Interviewer: The target is a phycobilisome protein from Cyanophyceae, possibly a single domain of it: MYAINNQLSQQCIEADGRYLDAVEIRTFEKFAESYQTRLQVYQEVQQNSDALVLGALKKLSRRHPELIRKSGKRCHYDLSSTLRYAALSMLRDDVRFFDETVIIWLDTVLVAHRKYSKCTEAYTFLAEEIAHQLSHDAAHLLQPYMDSVIQLLDSHVK

The starting design is a 74-residue minibinder: MSREEREAREAGEIARRLLRAYERQVEAGREELAERHFRRYVEFLLEDIENPEIAEAVELLEEDPEEALRRLER

In silico complex, binder last:
């Protein structure tokens, strides 16, 4: 069962004891209008996720073959997990959910564990795979989430 | 500083930050998500630990974080 995004959930909580007003209903209508496209993009990511992650890892291995030899499994897990949460966050139209499931935790690990810096190039390669291999709608809808990861990584420039 | 001392300090820094992230998410009402992510990143930390005494301290993070940090920050 899908949880609705934080904005819509908060509106439901605040409406306890009354019906939603016209402004609140318009927020639900806007979400519903985009939902079919979001669902199609989610399914597109699901169908292609393995190929996207492997494509990014191939690019990474050309730059850093030692990293893939030592940490390839971890990189694969991190990219796969991040992509899955990005797709779900996009489906829900919920940037805050992405911040809490990916960004906060990734920030914590990157600050404390400098070994992850070379894996950060992998997220740029993953964004490139999305832009080149998936539909325009997919690249557009996923872009805010991928940009958020890349901006986080850039903020940790050595 | 010895290699063992450096490894313990680095693990302690990561552990303390993971605990802070966990606490923030629990306070936000997301305890189940916080537990899954905390456990996952503790597992990743353990993969990098070579010293068995340091690994034992990291394994304790979920059950007794104060004791775990005490061991790592000695």
């Amino acid at each position: 069962m899908y949880a609705i995004n934080n904005q819509l959930s908060q509106q439901c909580i605040e409406a306890d004891g009354r019906y939603l007003d016209a402004v609140e209903i318009r927020t639900f209508e806007k979400f519903a209008e985009s939902y079919q496209t979001r669902l199609q993009v989610y399914q597109e990511v699901q169908q292609n996720s393995d190929a996207l992650v492997l494509g990014a890892l191939k690019k990474l291995s050309r730059r850093h073959p030692e990293l893939i030899r030592k940490s390839g499994k971890r990189c694969h897990y991190d990219l796969s997990s991040t992509l899955r949460y990005a797709a779900l966050s996009m489906l829900r139209d919920d940037v805050r959910f992405f911040d809490e499931t990916v960004i906060i935790w990734l920030d914590t690990v990157l600050v404390a564990h400098r070994k992850y810096s070379k894996c950060t190039e992998a997220y740029t390669f993953l964004a490139e795979e999305i832009a080149h291999q998936l539909s325009h709608d997919a690249a557009h809808l996923l872009q805010p989430y991928m940009d958020s990861v890349i901006q986080l990584l850039d903020s940790h420039v050595k | 500083m010895s290699r063992e001392e450096r490894e313990a300090r680095e693990a302690g820094e990561i552990a303390r930050r993971l605990l802070r992230a966990y606490e923030r998410q629990v306070e936000a009402g997301r305890e189940e998500l916080a537990e899954r992510h905390f456990r996952r990143y503790v597992e990743f930390l353990l993969e990098d630990i070579e010293n068995p005494e340091i690994a034992e301290a990291v394994e304790l993070l979920e059950e007794d974080p104060e004791e775990a940090l005490r061991r790592l920050e000695r």

Where do they meet?

Designer: The binder's first two helices and their connecting loop lie against a mostly helical site. There the target offers aromatic Tyr77, Tyr85 and Trp105, along with charged Arg74 and Glu100. Every structure and binding outcome here is a model's prediction, with no experimental measurement behind it.

Interviewer: The opening round is R30Y, in the binder's loop. How does it fare?

Designer: It is predicted to be advantageous and becomes the current lead. Arg30 forms a salt bridge with the target's Glu100, whereas tyrosine rests against target residues Met1, Phe97 and Glu100, suggesting that a ring suits this partly nonpolar patch. Other contacts shift too: binder Arg24 reaches target Ile104 and binder Gln25 gains a hydrogen bond to target Trp105, while binder Leu33 and His37 let go of target Thr101.

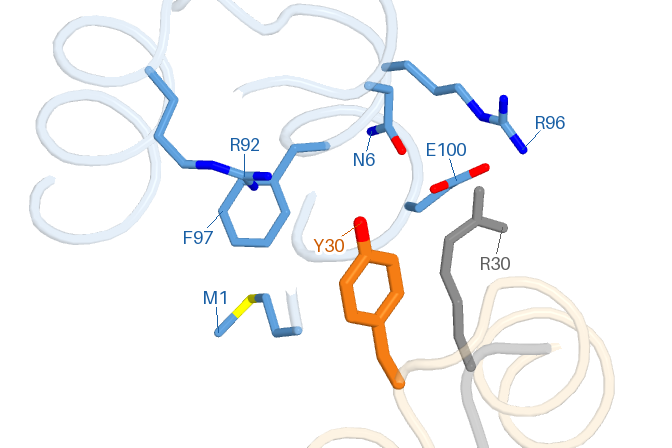
R30Y, with the old side chain gray, the new one orange, and target residues including Met1, Phe97 and Glu100 blue. The close-ups each come from a single predicted structure, whose polar contacts are dashed; the discussion ignores those that don't recur across predictions.

Interviewer: What about Y41F, in the second helix?

Designer: It scores about level with the current lead, so Tyr41 stays. Phenylalanine keeps the packing against the target's Trp105 and Val109 but lacks the hydroxyl that hydrogen-bonds to its Asp78. That bond appears dispensable.

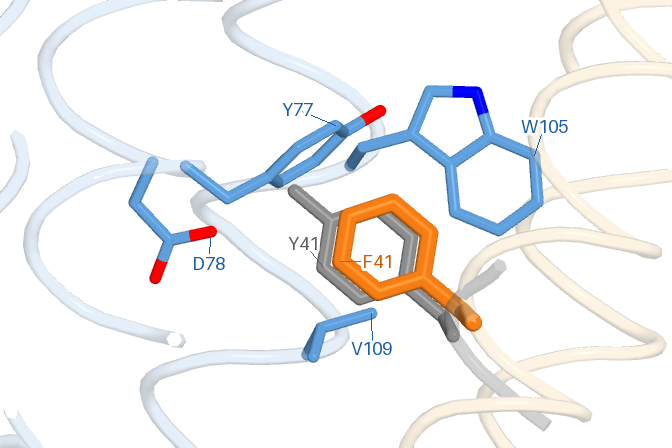
Y41F beside target residues Tyr77, Asp78, Trp105 and Val109.

Interviewer: And H37I, a turn earlier?

Designer: That gives a poorer predicted binder and is dropped. His37 both packs against and hydrogen-bonds to the target's Tyr85 and Trp105. Isoleucine retains only the packing with Trp105, so the cost may come from losing a flat, polar ring among these aromatics.

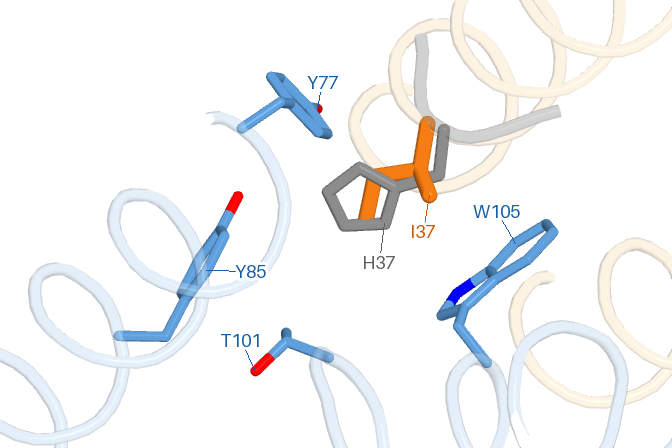
H37I with the target's Tyr77, Tyr85, Thr101 and Trp105.

Interviewer: What does Y22F do in the first helix?

Designer: It is predicted to be tolerated, without a gain, and is not kept. Either ring only grazes the target's Trp105, leaving the hydroxyl with no evident job at the interface.

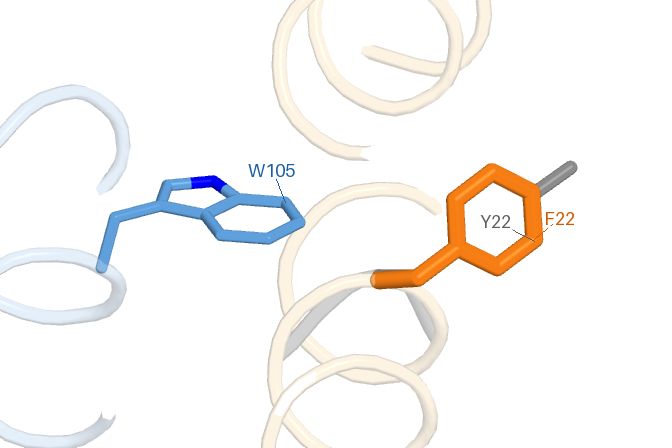
Y22F and the target's Trp105.

Interviewer: How does A21S, next door, compare?

Designer: The prediction is essentially unchanged, and Ala21 remains. Alanine sits against the target's Trp105 and Thr108. Serine preserves that fit and adds a hydrogen bond to Thr108, which may merely repay the cost of taking a hydroxyl out of water.

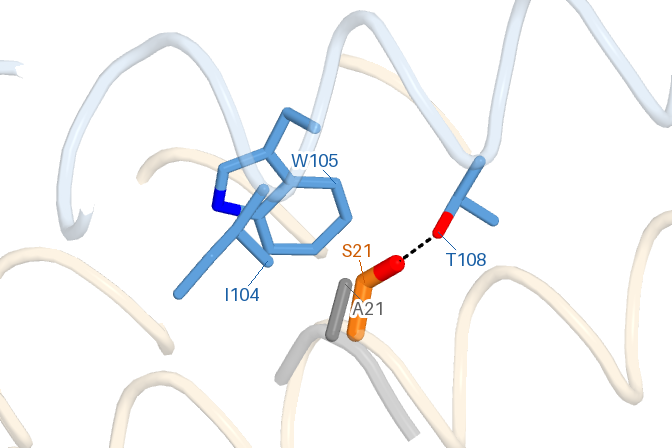
A21S near target residues Ile104, Trp105 and Thr108.

Interviewer: What happens with D48W, far along the second helix?

Designer: It comes out about even and is set aside. Aspartate's salt bridge with target Arg74 gives way to tryptophan packing against target Tyr116. These very different interactions may be of similar worth here.

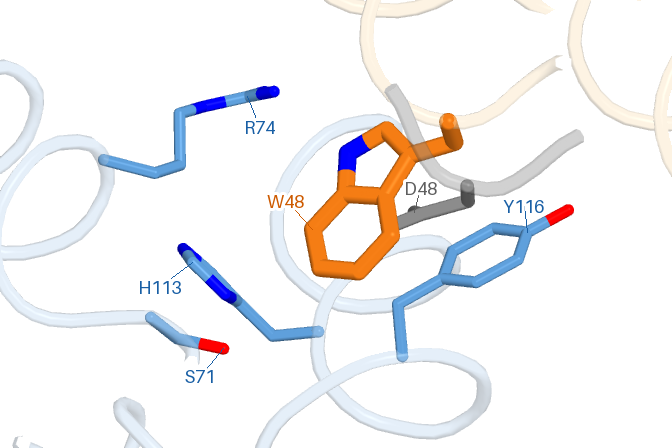
D48W with the target's Ser71, Arg74, His113 and Tyr116.

Interviewer: How does the binder take H37L?

Designer: This replacement scores below the current lead, so His37 stays. Leucine touches the target's Trp105 but gives up the hydrogen bonds and the contact with its Tyr85. Since leucine is generally comfortable in helices, the outcome it shares with isoleucine probably reflects the loss of histidine's shape and polarity.

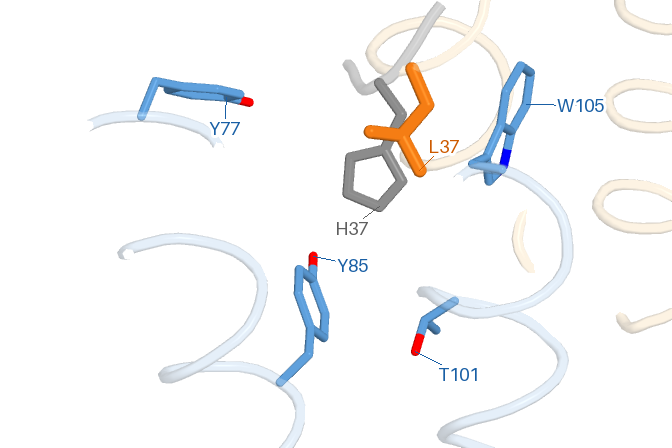
H37L among target residues Tyr77, Tyr85, Thr101 and Trp105.

Interviewer: Back on the first helix, what of Y22I?

Designer: It is predicted to be damaging and is discarded. Isoleucine actually packs against the target's Trp105, which tyrosine only brushes. Meanwhile binder Asp48 gains a hydrogen bond to target His113, and binder Ala28 loses touch with target Glu100. These contacts offer no clear explanation, though a side chain that branches near the backbone may sit less well in the helix.

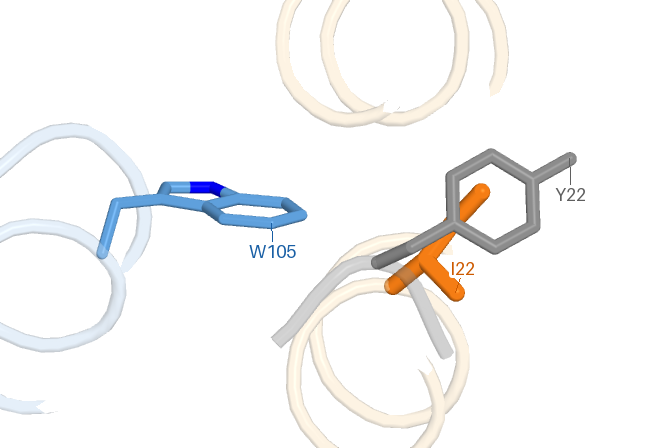
Y22I alongside target Trp105.

Interviewer: And Y22W?

Designer: That is neither a better nor a poorer predicted binder, so Tyr22 is retained. Tryptophan also makes fuller contact with target Trp105, without benefit. With tyrosine, phenylalanine and tryptophan comparable and isoleucine behind, I infer a preference for an aromatic residue, perhaps for the binder's own structure.

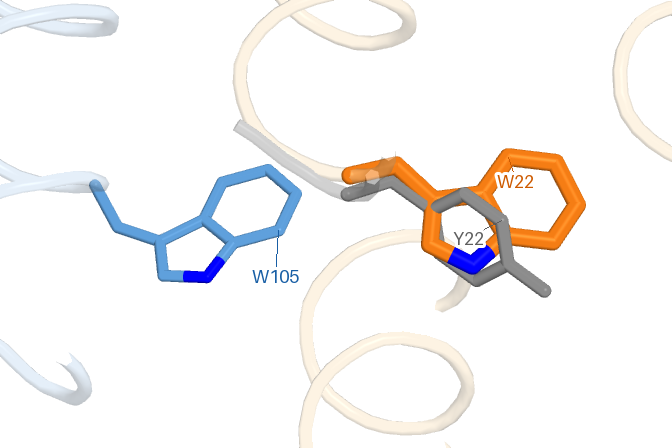
Y22W shown with the target's Trp105.

Interviewer: What comes of E47D, in the second helix?

Designer: It is predicted to be neutral and is not carried forward. Glu47 forms a salt bridge with the target's Arg74, which the shorter aspartate scarcely reaches. That particular bridge seems unnecessary, although the negative charge is still present.

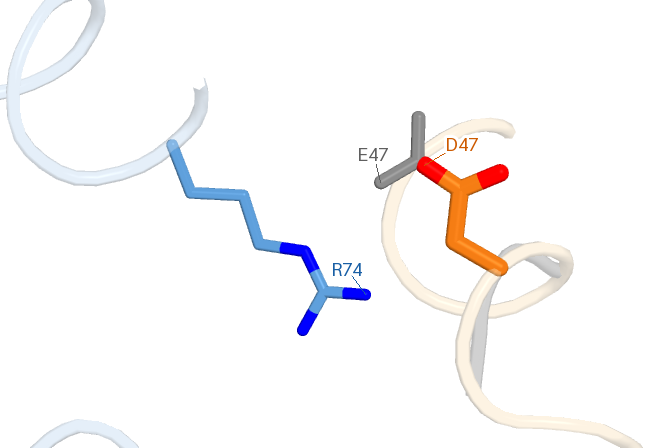
E47D and target residue Arg74.

Interviewer: Returning to the loop, how does Y30F score?

Designer: About the same as the current lead, which keeps its tyrosine. Phenylalanine holds on to the target's Phe97 but loses Met1 and Glu100. Packing against Phe97 may therefore be the useful feature both rings share.

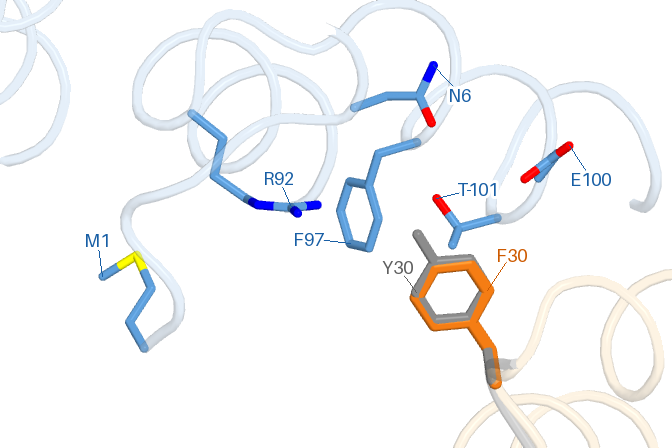
Y30F with target residues including Met1, Phe97 and Glu100.

Interviewer: And Y30H, at the same position?

Designer: It scores far above the current lead and takes its place. Histidine gives up the target's Met1 but nestles against its Phe97, Glu100 and Thr101, hydrogen-bonding to Glu100. A compact polar ring plausibly combines the packing of tyrosine or phenylalanine with a polar link to the acid that arginine engages.

The wider interface moves as well, which may contribute. Binder Leu18 meets target Val109, binder Arg20 meets target Thr108, and binder Arg24 forms a salt bridge with target Asp107. The binder's Ile14 and Arg17 lose their respective contacts with target Ala112 and Thr108. Binder His37 also loses its hydrogen bond to target Tyr85, so that bond seems not to be essential.

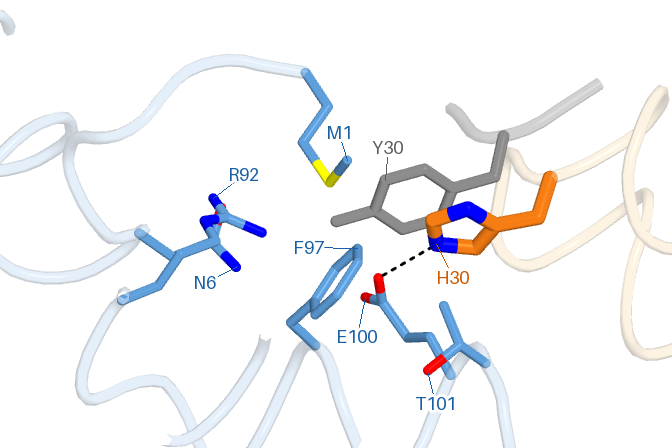
Y30H with target residues including Phe97, Glu100 and Thr101.

Interviewer: What is the outcome for Q25L, late in the first helix?

Designer: A better predicted binder, which becomes the current lead. Gln25 hydrogen-bonds to the target's backbone at Glu100 and Thr101 and leans on its Trp105. Leucine sacrifices those bonds and lies against both Ile104 and Trp105. Covering this hydrophobic patch of the target is apparently worth more than the polar contacts.

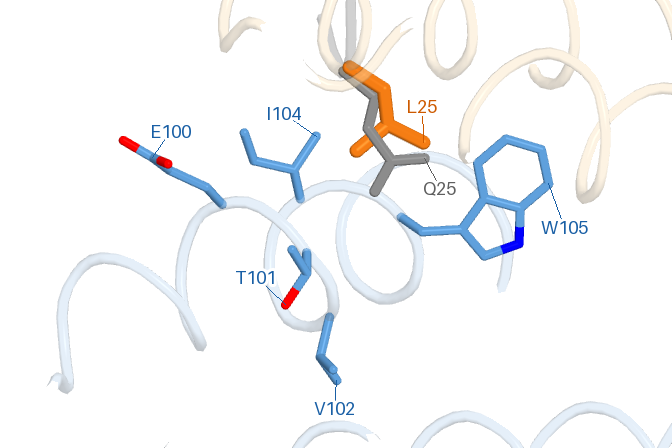
Q25L beside target residues including Glu100, Thr101, Ile104 and Trp105.

Interviewer: How does E47H fare on that design?

Designer: The replacement is predicted to be damaging, and Glu47 stays. In the current lead, the glutamate pairs with the target's Lys73, while histidine finds no stable partner. Binder Arg17 gains target Val111, but the binder's Leu18, Arg36 and Tyr41 lose contacts with target Val109, Tyr85 and Asp78, respectively. Given that aspartate is tolerated on an earlier lead, negative charge near the target's Lys73 and Arg74 may matter more than a specific bridge.

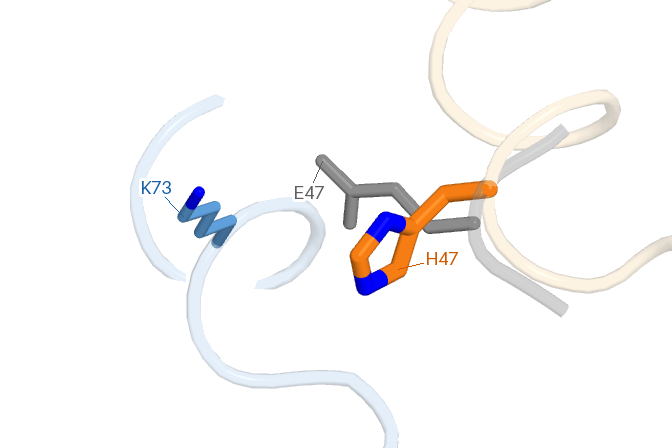
E47H and the target's Lys73.

Interviewer: What about I14L, earlier in the first helix?

Designer: It makes little predicted difference, so Ile14 remains. Isoleucine contacts the target's His113 and Tyr116, and leucine only Tyr116. This edge of the interface seems to allow some variation in shape.

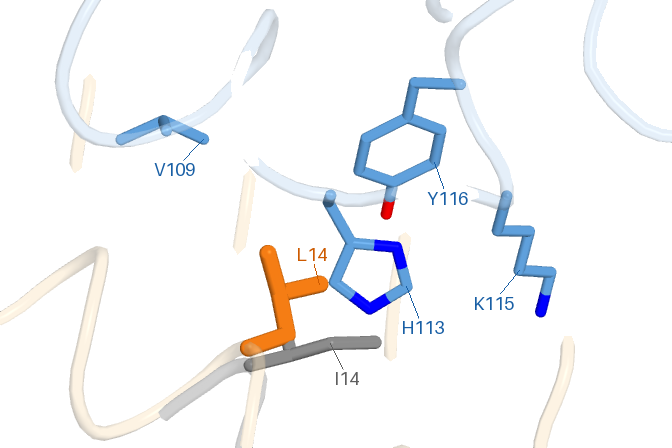
I14L near target residues Val109, His113, Lys115 and Tyr116.

Interviewer: And F38T, in the second helix?

Designer: It is predicted to be tolerated but brings no advantage, and the current lead stands. Both phenylalanine and the much smaller threonine merely skim the target's Trp105, which probably explains why so large a chemical change matters so little.

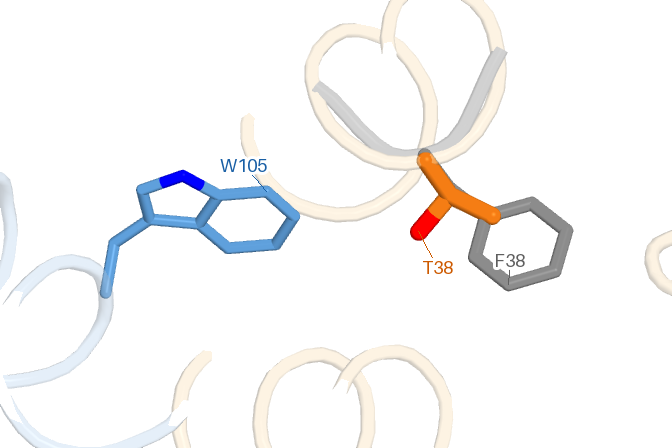
F38T with target Trp105.

Interviewer: Which design is best overall?

Designer: The one carrying Q25L and R30H, the latter reached by way of tyrosine. It scores far above the start, and its interface is predicted with confidence. Its sequence is: MSREEREAREAGEIARRLLRAYERLVEAGHEELAERHFRRYVEFLLEDIENPEIAEAVELLEEDPEEALRRLER

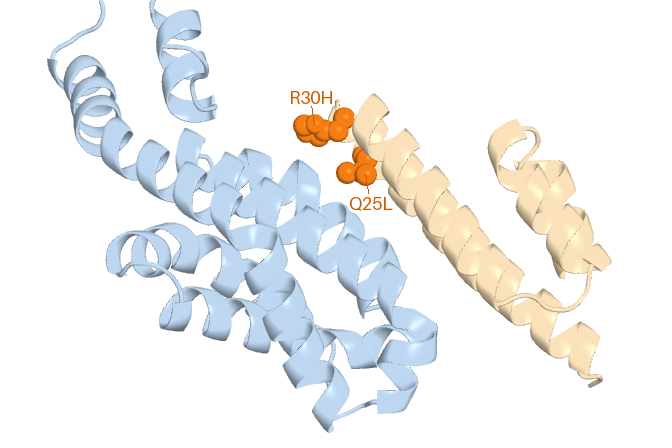
The whole final complex, with the target pale blue, the binder pale orange, and the changed binder side chains Leu25 and His30 as orange spheres.

Interviewer: So what does this target want from a binder?

Designer: The predictions favor nonpolar cover around the target's Ile104, Trp105 and Val109, supplied by binder Leu18, a small residue at 21, leucine at 25 and an aromatic ring at 41. In the binder's loop they favor histidine at 30, which packs against target Phe97 while hydrogen-bonding to target Glu100. They also favor keeping binder His37 among the target's aromatics, and an acidic residue at 47 near its Lys73 and Arg74. Binder Arg24 and Phe44 make further modelled contacts, though neither is tested by replacement.

The binder changes to avoid, on these predictions, are isoleucine or leucine at 37, isoleucine at 22 and histidine at 47. Positions 14, 38 and 48 each accept the one replacement tried. An added hydrogen bond or a bulkier side chain does not by itself improve predicted binding; the gains seem to come where the side chain matches both the shape and the polarity of the patch it faces.